Researcher: One aspartate on a helix of the target holds two of the binder's arginines in salt bridges at once. The target is a sigma24 family protein, a specialized RNA polymerase subunit from Butyricimonas, possibly just one domain of it: MRSLVWEELDKALAELPDEQCVVFELNELQNFSFKEISESTGIPVNTLISRKRYAILYLRERLYNLHEELLDE

The starting binder is a nanobody, numbered sequentially along its chain: QVQLVESGGGLVQAEGSLRLSCLVSGDTLPAYILGWYRQAPGKQREFVARIRWTGSTSYADSVRGRFTISKDNSKKTLYLQMGSLQPEDTAVYYCRLYNGLEYWGQGTQVTVSS

Backbone model:
């Protein structure tokens, strides 16, 4: 059974643009480095970093009341 | 390389039902989004439904309650169950996979007659 915290994170992730969602999931949740994602997809590392930054900014605002622990790496 | 092949399109009368399938072949990163899009003649391709690798789904407002997206990981197949079809649903339906790169199928025609 997933925690209530995970359920809110999963909902918030589903609200992101696909490009941001996938980078966050691969890098933060699946532990692929930006280099590994870049090598697999051909997307420049700087683009991946930017997509994750926007995802984090959205998630921090969206999940503000669930405390900072959701946004720890 | 990912390849997507749609099937299940056809002619159906209004209020009818169809189920579309999309066979997904090839290797992909473990986090990916599968979806259905459609394009009517003279219009831009529009979002219909998507399913994330976690199972979360999203729908366009125009199909919410009538269409259901699902996947069967053992068969590597994405489905779109379409109910209460209307002539406005007539379009070529495309399967999409996004894993950091965007992959499209060739499309399957759905025609809803009144």
């Amino acid at each position: 059974m997933r925690s209530l915290v995970w359920e809110e994170l999963d909902k918030a992730l589903a609200e992101l643009p696909d490009e941001q969602c996938v980078v966050f999931e691969l890098n933060e949740l699946q532990n692929f480095s930006f280099k590994e994602i870049s090598e697999s997809t051909g997307i420049p590392v700087n683009t991946l970093i930017s997509r994750k930054r926007y995802a984090i900014l959205y998630l921090r605002e969206r999940l503000y009341n669930l405390h900072e622990e959701l946004l720890d790496e | 390389q990912v390849q997507l092949v749609e099937s299940g399109g056809g002619l159906v009368q209004a209020e009818g039902s169809l189920r579309l399938s999309c066979l997904v072949s090839g290797d992909t990163l473990p986090a990916y989004i599968l979806g259905w899009y459609r394009q009517a003649p003279g219009k831009q391709r529009e979002f219909v439904a998507r399913i994330r690798w976690t199972g979360s789904t999203s729908y366009a407002d125009s199909v919410r309650g009538r269409f259901t997206i699902s996947k069967d990981n053992s068969k590597k197949t994405l489905y779109l169950q379409m109910g209460s079809l209307q002539p406005e649903d007539t379009a070529v339906y495309y399967c999409r996979l996004y894993n950091g790169l965007e992959y499209w199928g060739q499309g399957t025609q759905v025609t809803v007659s009144s």

Modeller: That aspartate is the target's D18, paired with the binder's R50 and R96. Every structure and binding verdict here comes from computation, with no experiment behind it.

Researcher: The binder's G100, in CDR3, only grazes target V22, T41 and I43. Does G100I bind more tightly or more loosely?

Modeller: More loosely, by prediction. Isoleucine packs against those three plus V23, L26 and I37, but binder L29 leaves target S40, and the hydrogen bonds of binder R50 and R52 rearrange. Perhaps its branch near the backbone shifts the whole fit.

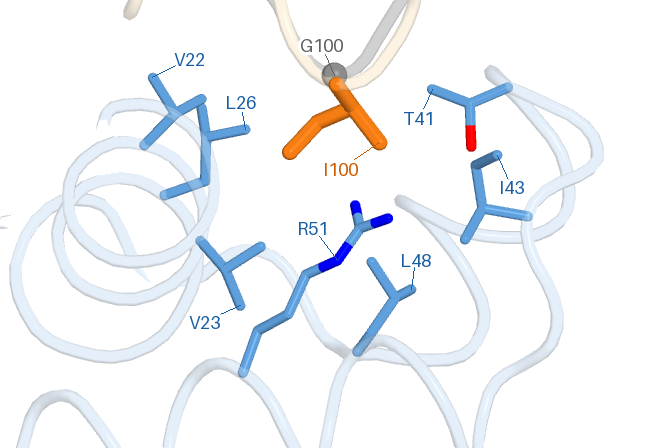
G100I beside target V22, V23, L26, T41 and I43, with the old side chain gray, the new one orange and target residues blue. Dashes in these pictures mark polar contacts in a single prediction; the text follows the consensus of the predictions, so the two can differ.

Researcher: Its CDR3 neighbour L101 rests on target T41. Is L101Y a weaker or stronger partner?

Modeller: Weaker, the model suggests. It cannot place this design reliably, so the cause is unclear.

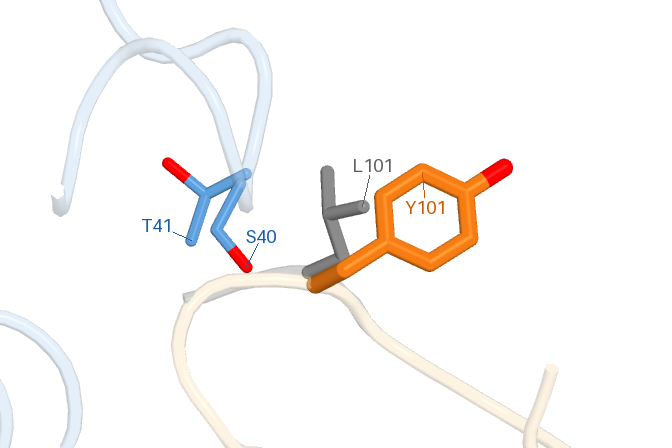
L101Y near target S40 and T41.

Researcher: In CDR1, P30 lies against target L26 and F32, and I33 against D18 and V22. Does P30W+I33R weaken binding?

Modeller: Yes, predicted binding is far weaker, with no dependable structure. Tryptophan could crowd the surface, or arginine could put charge against nonpolar V22. The pair leaves that open.

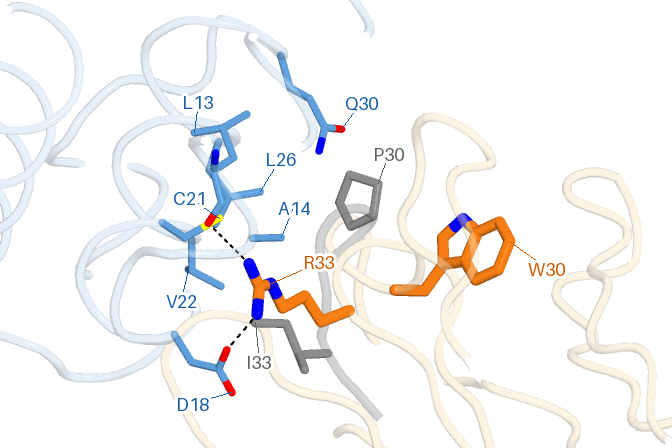
P30W+I33R with target D18, C21, V22, L26 and Q30.

Researcher: R52 in CDR2 forms salt bridges with target D10 and E25, hydrogen-bonds to D10's backbone and lies along L13, A14 and C21. With L101 still on T41, does R52K+L101F raise, lower or preserve binding?

Modeller: It lowers predicted binding sharply, and the docking is uncertain. Lysine keeps the charge but may not span two acids as arginine's broad tip does. The phenylalanine could also be responsible.

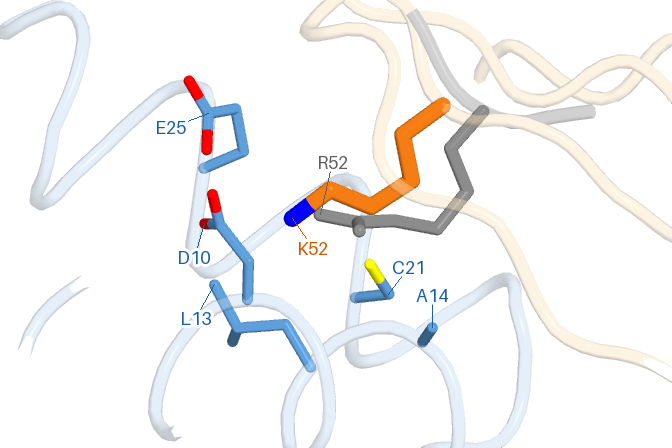
R52K, from R52K+L101F, with target D10, L13, A14, C21 and E25.

Researcher: Does L101F alone, replacing that leucine on target T41, leave binding intact?

Modeller: No, it is predicted to impair binding. The ring finds no lasting contact. The drop is smaller than with both mutations, which suggests R52K does harm of its own.

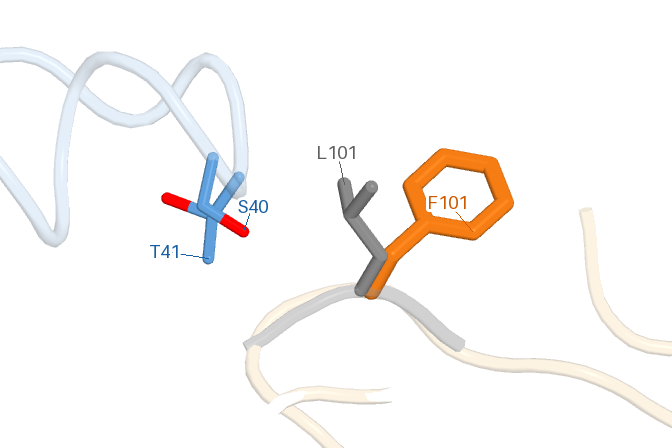
L101F near target S40 and T41.

Researcher: R50 in CDR2 pairs with target D18 and hydrogen-bonds to the backbone of A14. Is R50Y tighter or looser?

Modeller: Looser in the model. Tyrosine keeps the hydrogen bond but loses the salt bridge, so the charge is probably what matters.

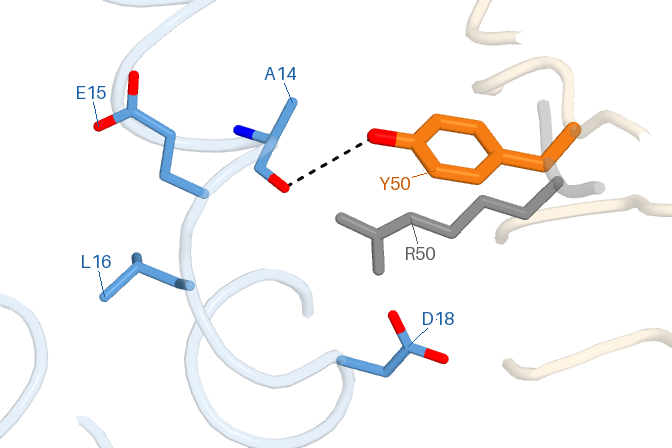
R50Y with target A14, E15, L16 and D18.

Researcher: P30L+R50K replaces that same arginine and the proline on target L26 and F32. A weaker or stronger partner?

Modeller: Stronger, as predicted, and it becomes the incumbent. K50 keeps the D18 salt bridge without the A14 bond, while binder L30 touches only target Q30. Charge again seems sufficient at 50, though neither mutation can take the credit alone.

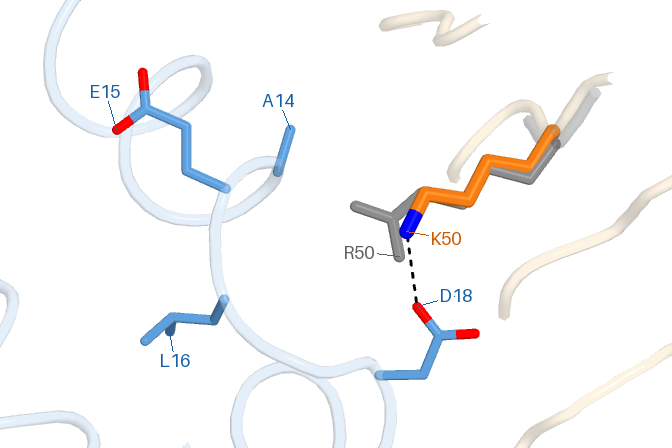
R50K, from P30L+R50K, with target A14, E15, L16 and D18.

Researcher: In that incumbent, A31 of CDR1 touches target E25 and L26, and Y98 of CDR3 covers D18, E19 and V22. Does A31F+Y98Q make a weaker binder?

Modeller: Yes, a much weaker one by prediction. F31 meets L26 and Q30, and Q98 keeps D18 and E19 but loses V22. Other contacts shift too: binder G100 gains a backbone hydrogen bond to target R51, while binder R52 leaves L13. Bulk at 31, the missing ring at 98, or both may unsettle the fit.

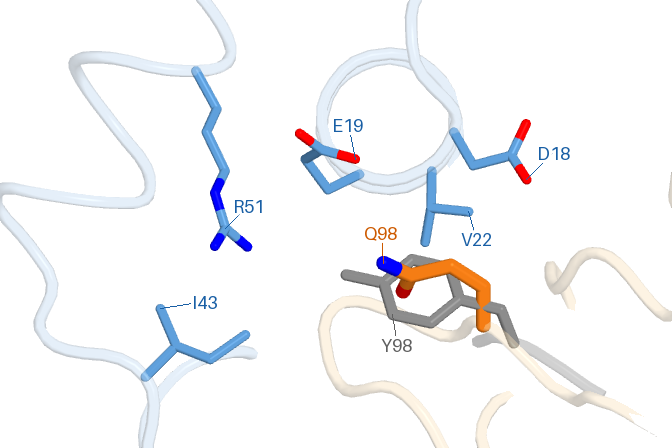
Y98Q, from A31F+Y98Q, with target D18, E19, V22, I43 and R51.

Researcher: G100 still only brushes target V22, T41 and I43. Does G100L raise, lower or preserve binding?

Modeller: It raises computed binding and is carried forward. Leucine packs on V22, V23, L26, T41 and I43, a largely nonpolar patch, without disturbing other contacts. It branches farther from the backbone than isoleucine, which may ease its fit, although the two designs also differ at 30 and 50.

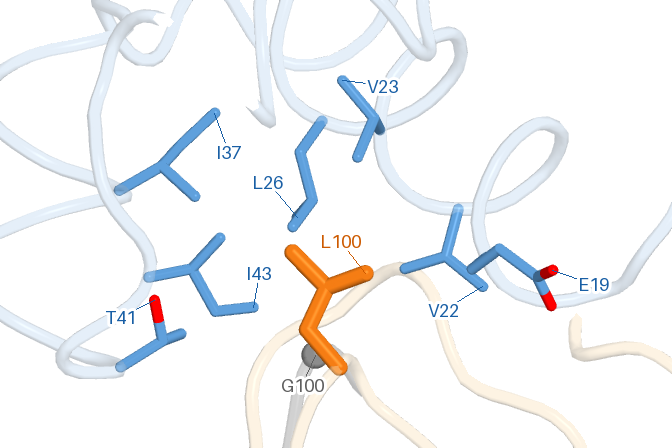
G100L with target V22, V23, L26, T41 and I43.

Researcher: With L100 on that patch and binder L30 on target Q30, does L30R+L100V leave binding intact?

Modeller: No, modelled binding suffers. R30 touches Q30 and F32, while V100 retains only T41 and I43. Valine looks too short to reach V22, V23 and L26, though the arginine may share the blame.

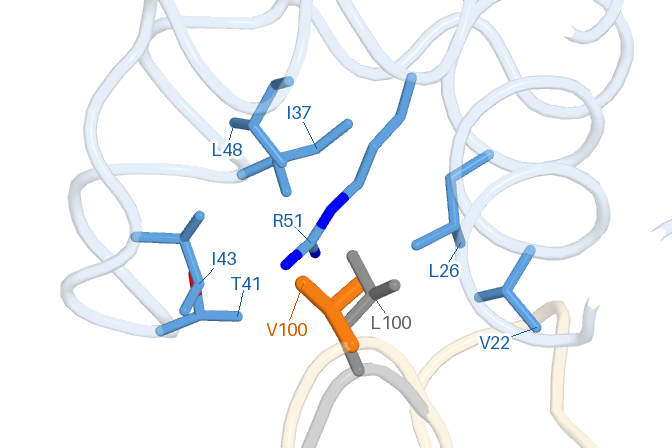
L100V, from L30R+L100V, with target V22, L26, T41 and I43.

Researcher: A31Y+L100V changes that leucine along with the alanine against target L26. Tighter or looser?

Modeller: Far looser, the prediction says, with no trustworthy binding arrangement. Both designs with a ring at 31 fare very poorly, hinting at limited room, but each carries a second mutation.

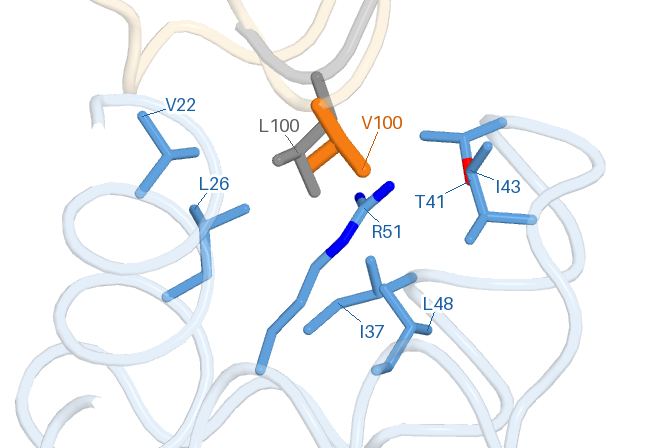
L100V, from A31Y+L100V, with target V22, L26, T41 and I43.

Researcher: L101 still sits on target T41. On the present incumbent, is L101Y a weaker or stronger partner?

Modeller: Weaker, it appears from the model. Tyrosine packs on T41 and hydrogen-bonds to the backbone of S40 and T41, and binder L30 picks up target F32. Those gains do not explain the decline.

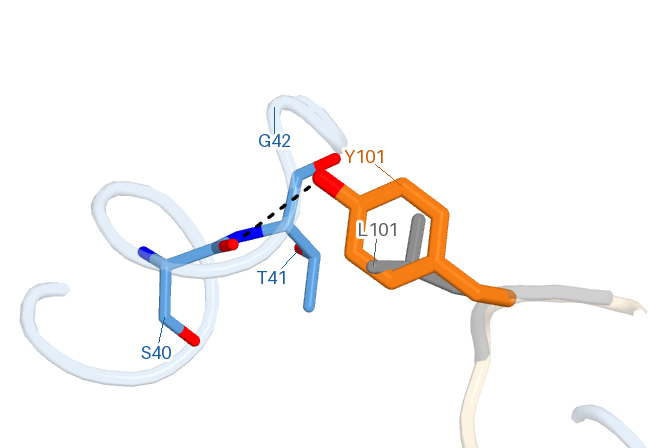
L101Y with target S40, T41 and G42.

Researcher: Y98 lies across target D18, E19 and V22. Does Y98L weaken binding?

Modeller: Yes, greatly, in the prediction, and no convincing complex emerges. This single mutation isolates the tyrosine's importance. Its flat ring and polar tip plausibly suit a border between acidic and nonpolar residues in a way that leucine and glutamine do not.

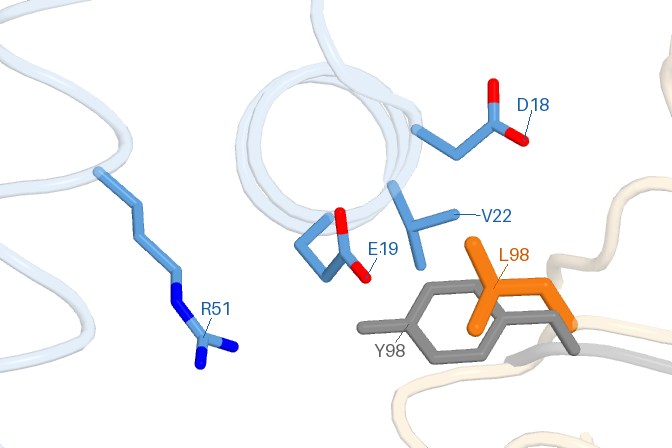
Y98L with target D18, E19, V22 and R51.

Researcher: Binder L30 touches target Q30. Does L30P, a return to the original residue, raise, lower or preserve binding?

Modeller: It raises predicted binding and gives a new incumbent. Proline packs on L26, Q30 and F32, and may also steady CDR1. This suggests that R50K drives the gain in P30L+R50K, though it is never tested alone.

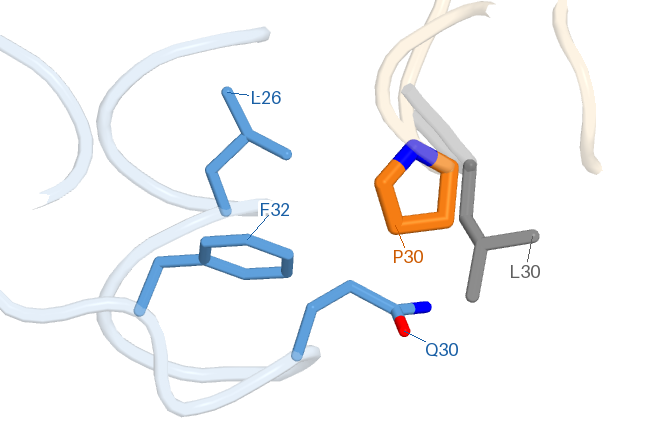
L30P with target L26, Q30 and F32.

Researcher: S56 in CDR2 now just skims target D10 and A14, and L101 remains on T41. Does S56K+L101T leave binding intact?

Modeller: No, expected binding falls. K56 lies against target D10 and K11 without a salt bridge, T101 holds no steady contact, and binder T54 loses target W6, although R52 gains C21. Repulsion from K11 or the shorter side chain at 101 could be the cause.

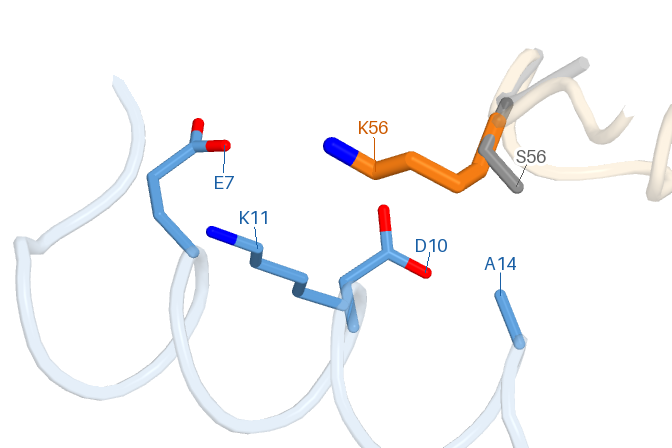
S56K, from S56K+L101T, with target E7, D10, K11 and A14.

Researcher: T28 in CDR1 has no consistent contact with the target. Is T28I tighter or looser?

Modeller: Neither: it is predicted to bind about as well, so the incumbent stays. Isoleucine makes no steady contact either, and binder T54's loss of target W6 carries no evident cost.

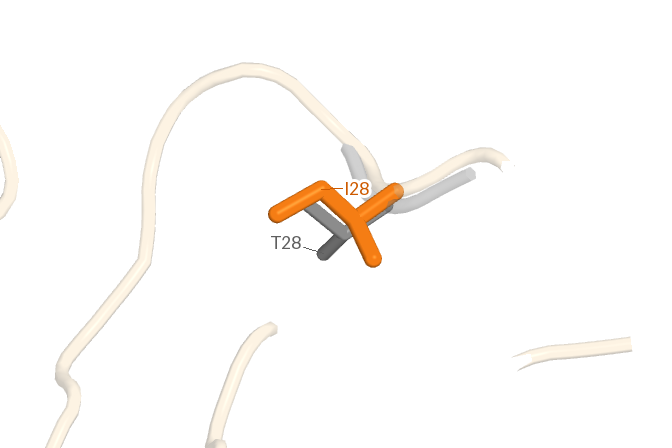
T28I, with no target residue close enough to draw.

Researcher: Which design comes out best overall?

Modeller: The starting nanobody with R50K+G100L. Its interface is confidently modelled, and its predicted binding is far better than the start's: QVQLVESGGGLVQAEGSLRLSCLVSGDTLPAYILGWYRQAPGKQREFVAKIRWTGSTSYADSVRGRFTISKDNSKKTLYLQMGSLQPEDTAVYYCRLYNLLEYWGQGTQVTVSS

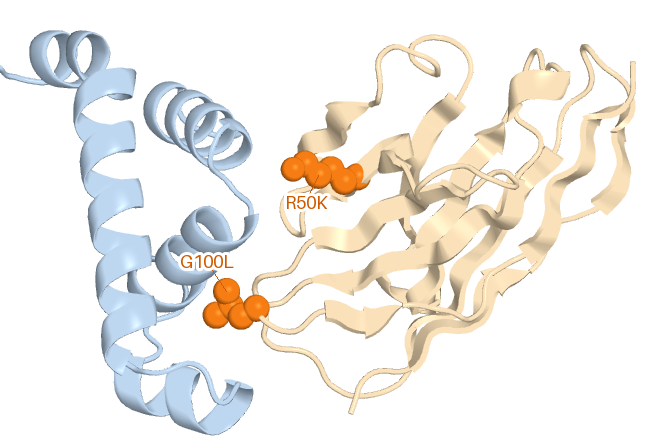
The final complex, with the target pale blue, the binder pale orange and the side chains that differ from the start as orange spheres.

Researcher: What does this target want from a binder?

Modeller: The predictions favor positive charge facing its acids: the binder's K50 and R96 at D18, and R52 bridging D10 and E25. Binder W53 and T54 add hydrogen bonds to E25 and D10, and I33 packs on D18 and V22. Of these, W53, T54 and R96 are never varied, and I33 only in a pair.

Along the nonpolar surface, they favor tyrosine at binder position 98 over target D18, E19 and V22, leucine at 100 on the patch from V22 to I43, proline at 30 against L26 and F32, and leucine at 101 on T41. They argue against losing the charge at 50, replacing Y98, or putting rings at 101. Isoleucine at 100 also fares poorly, as do paired mutations that include valine at 100, lysine at 52 or a ring at 31. A side chain's shape appears to matter more than how many residues it touches.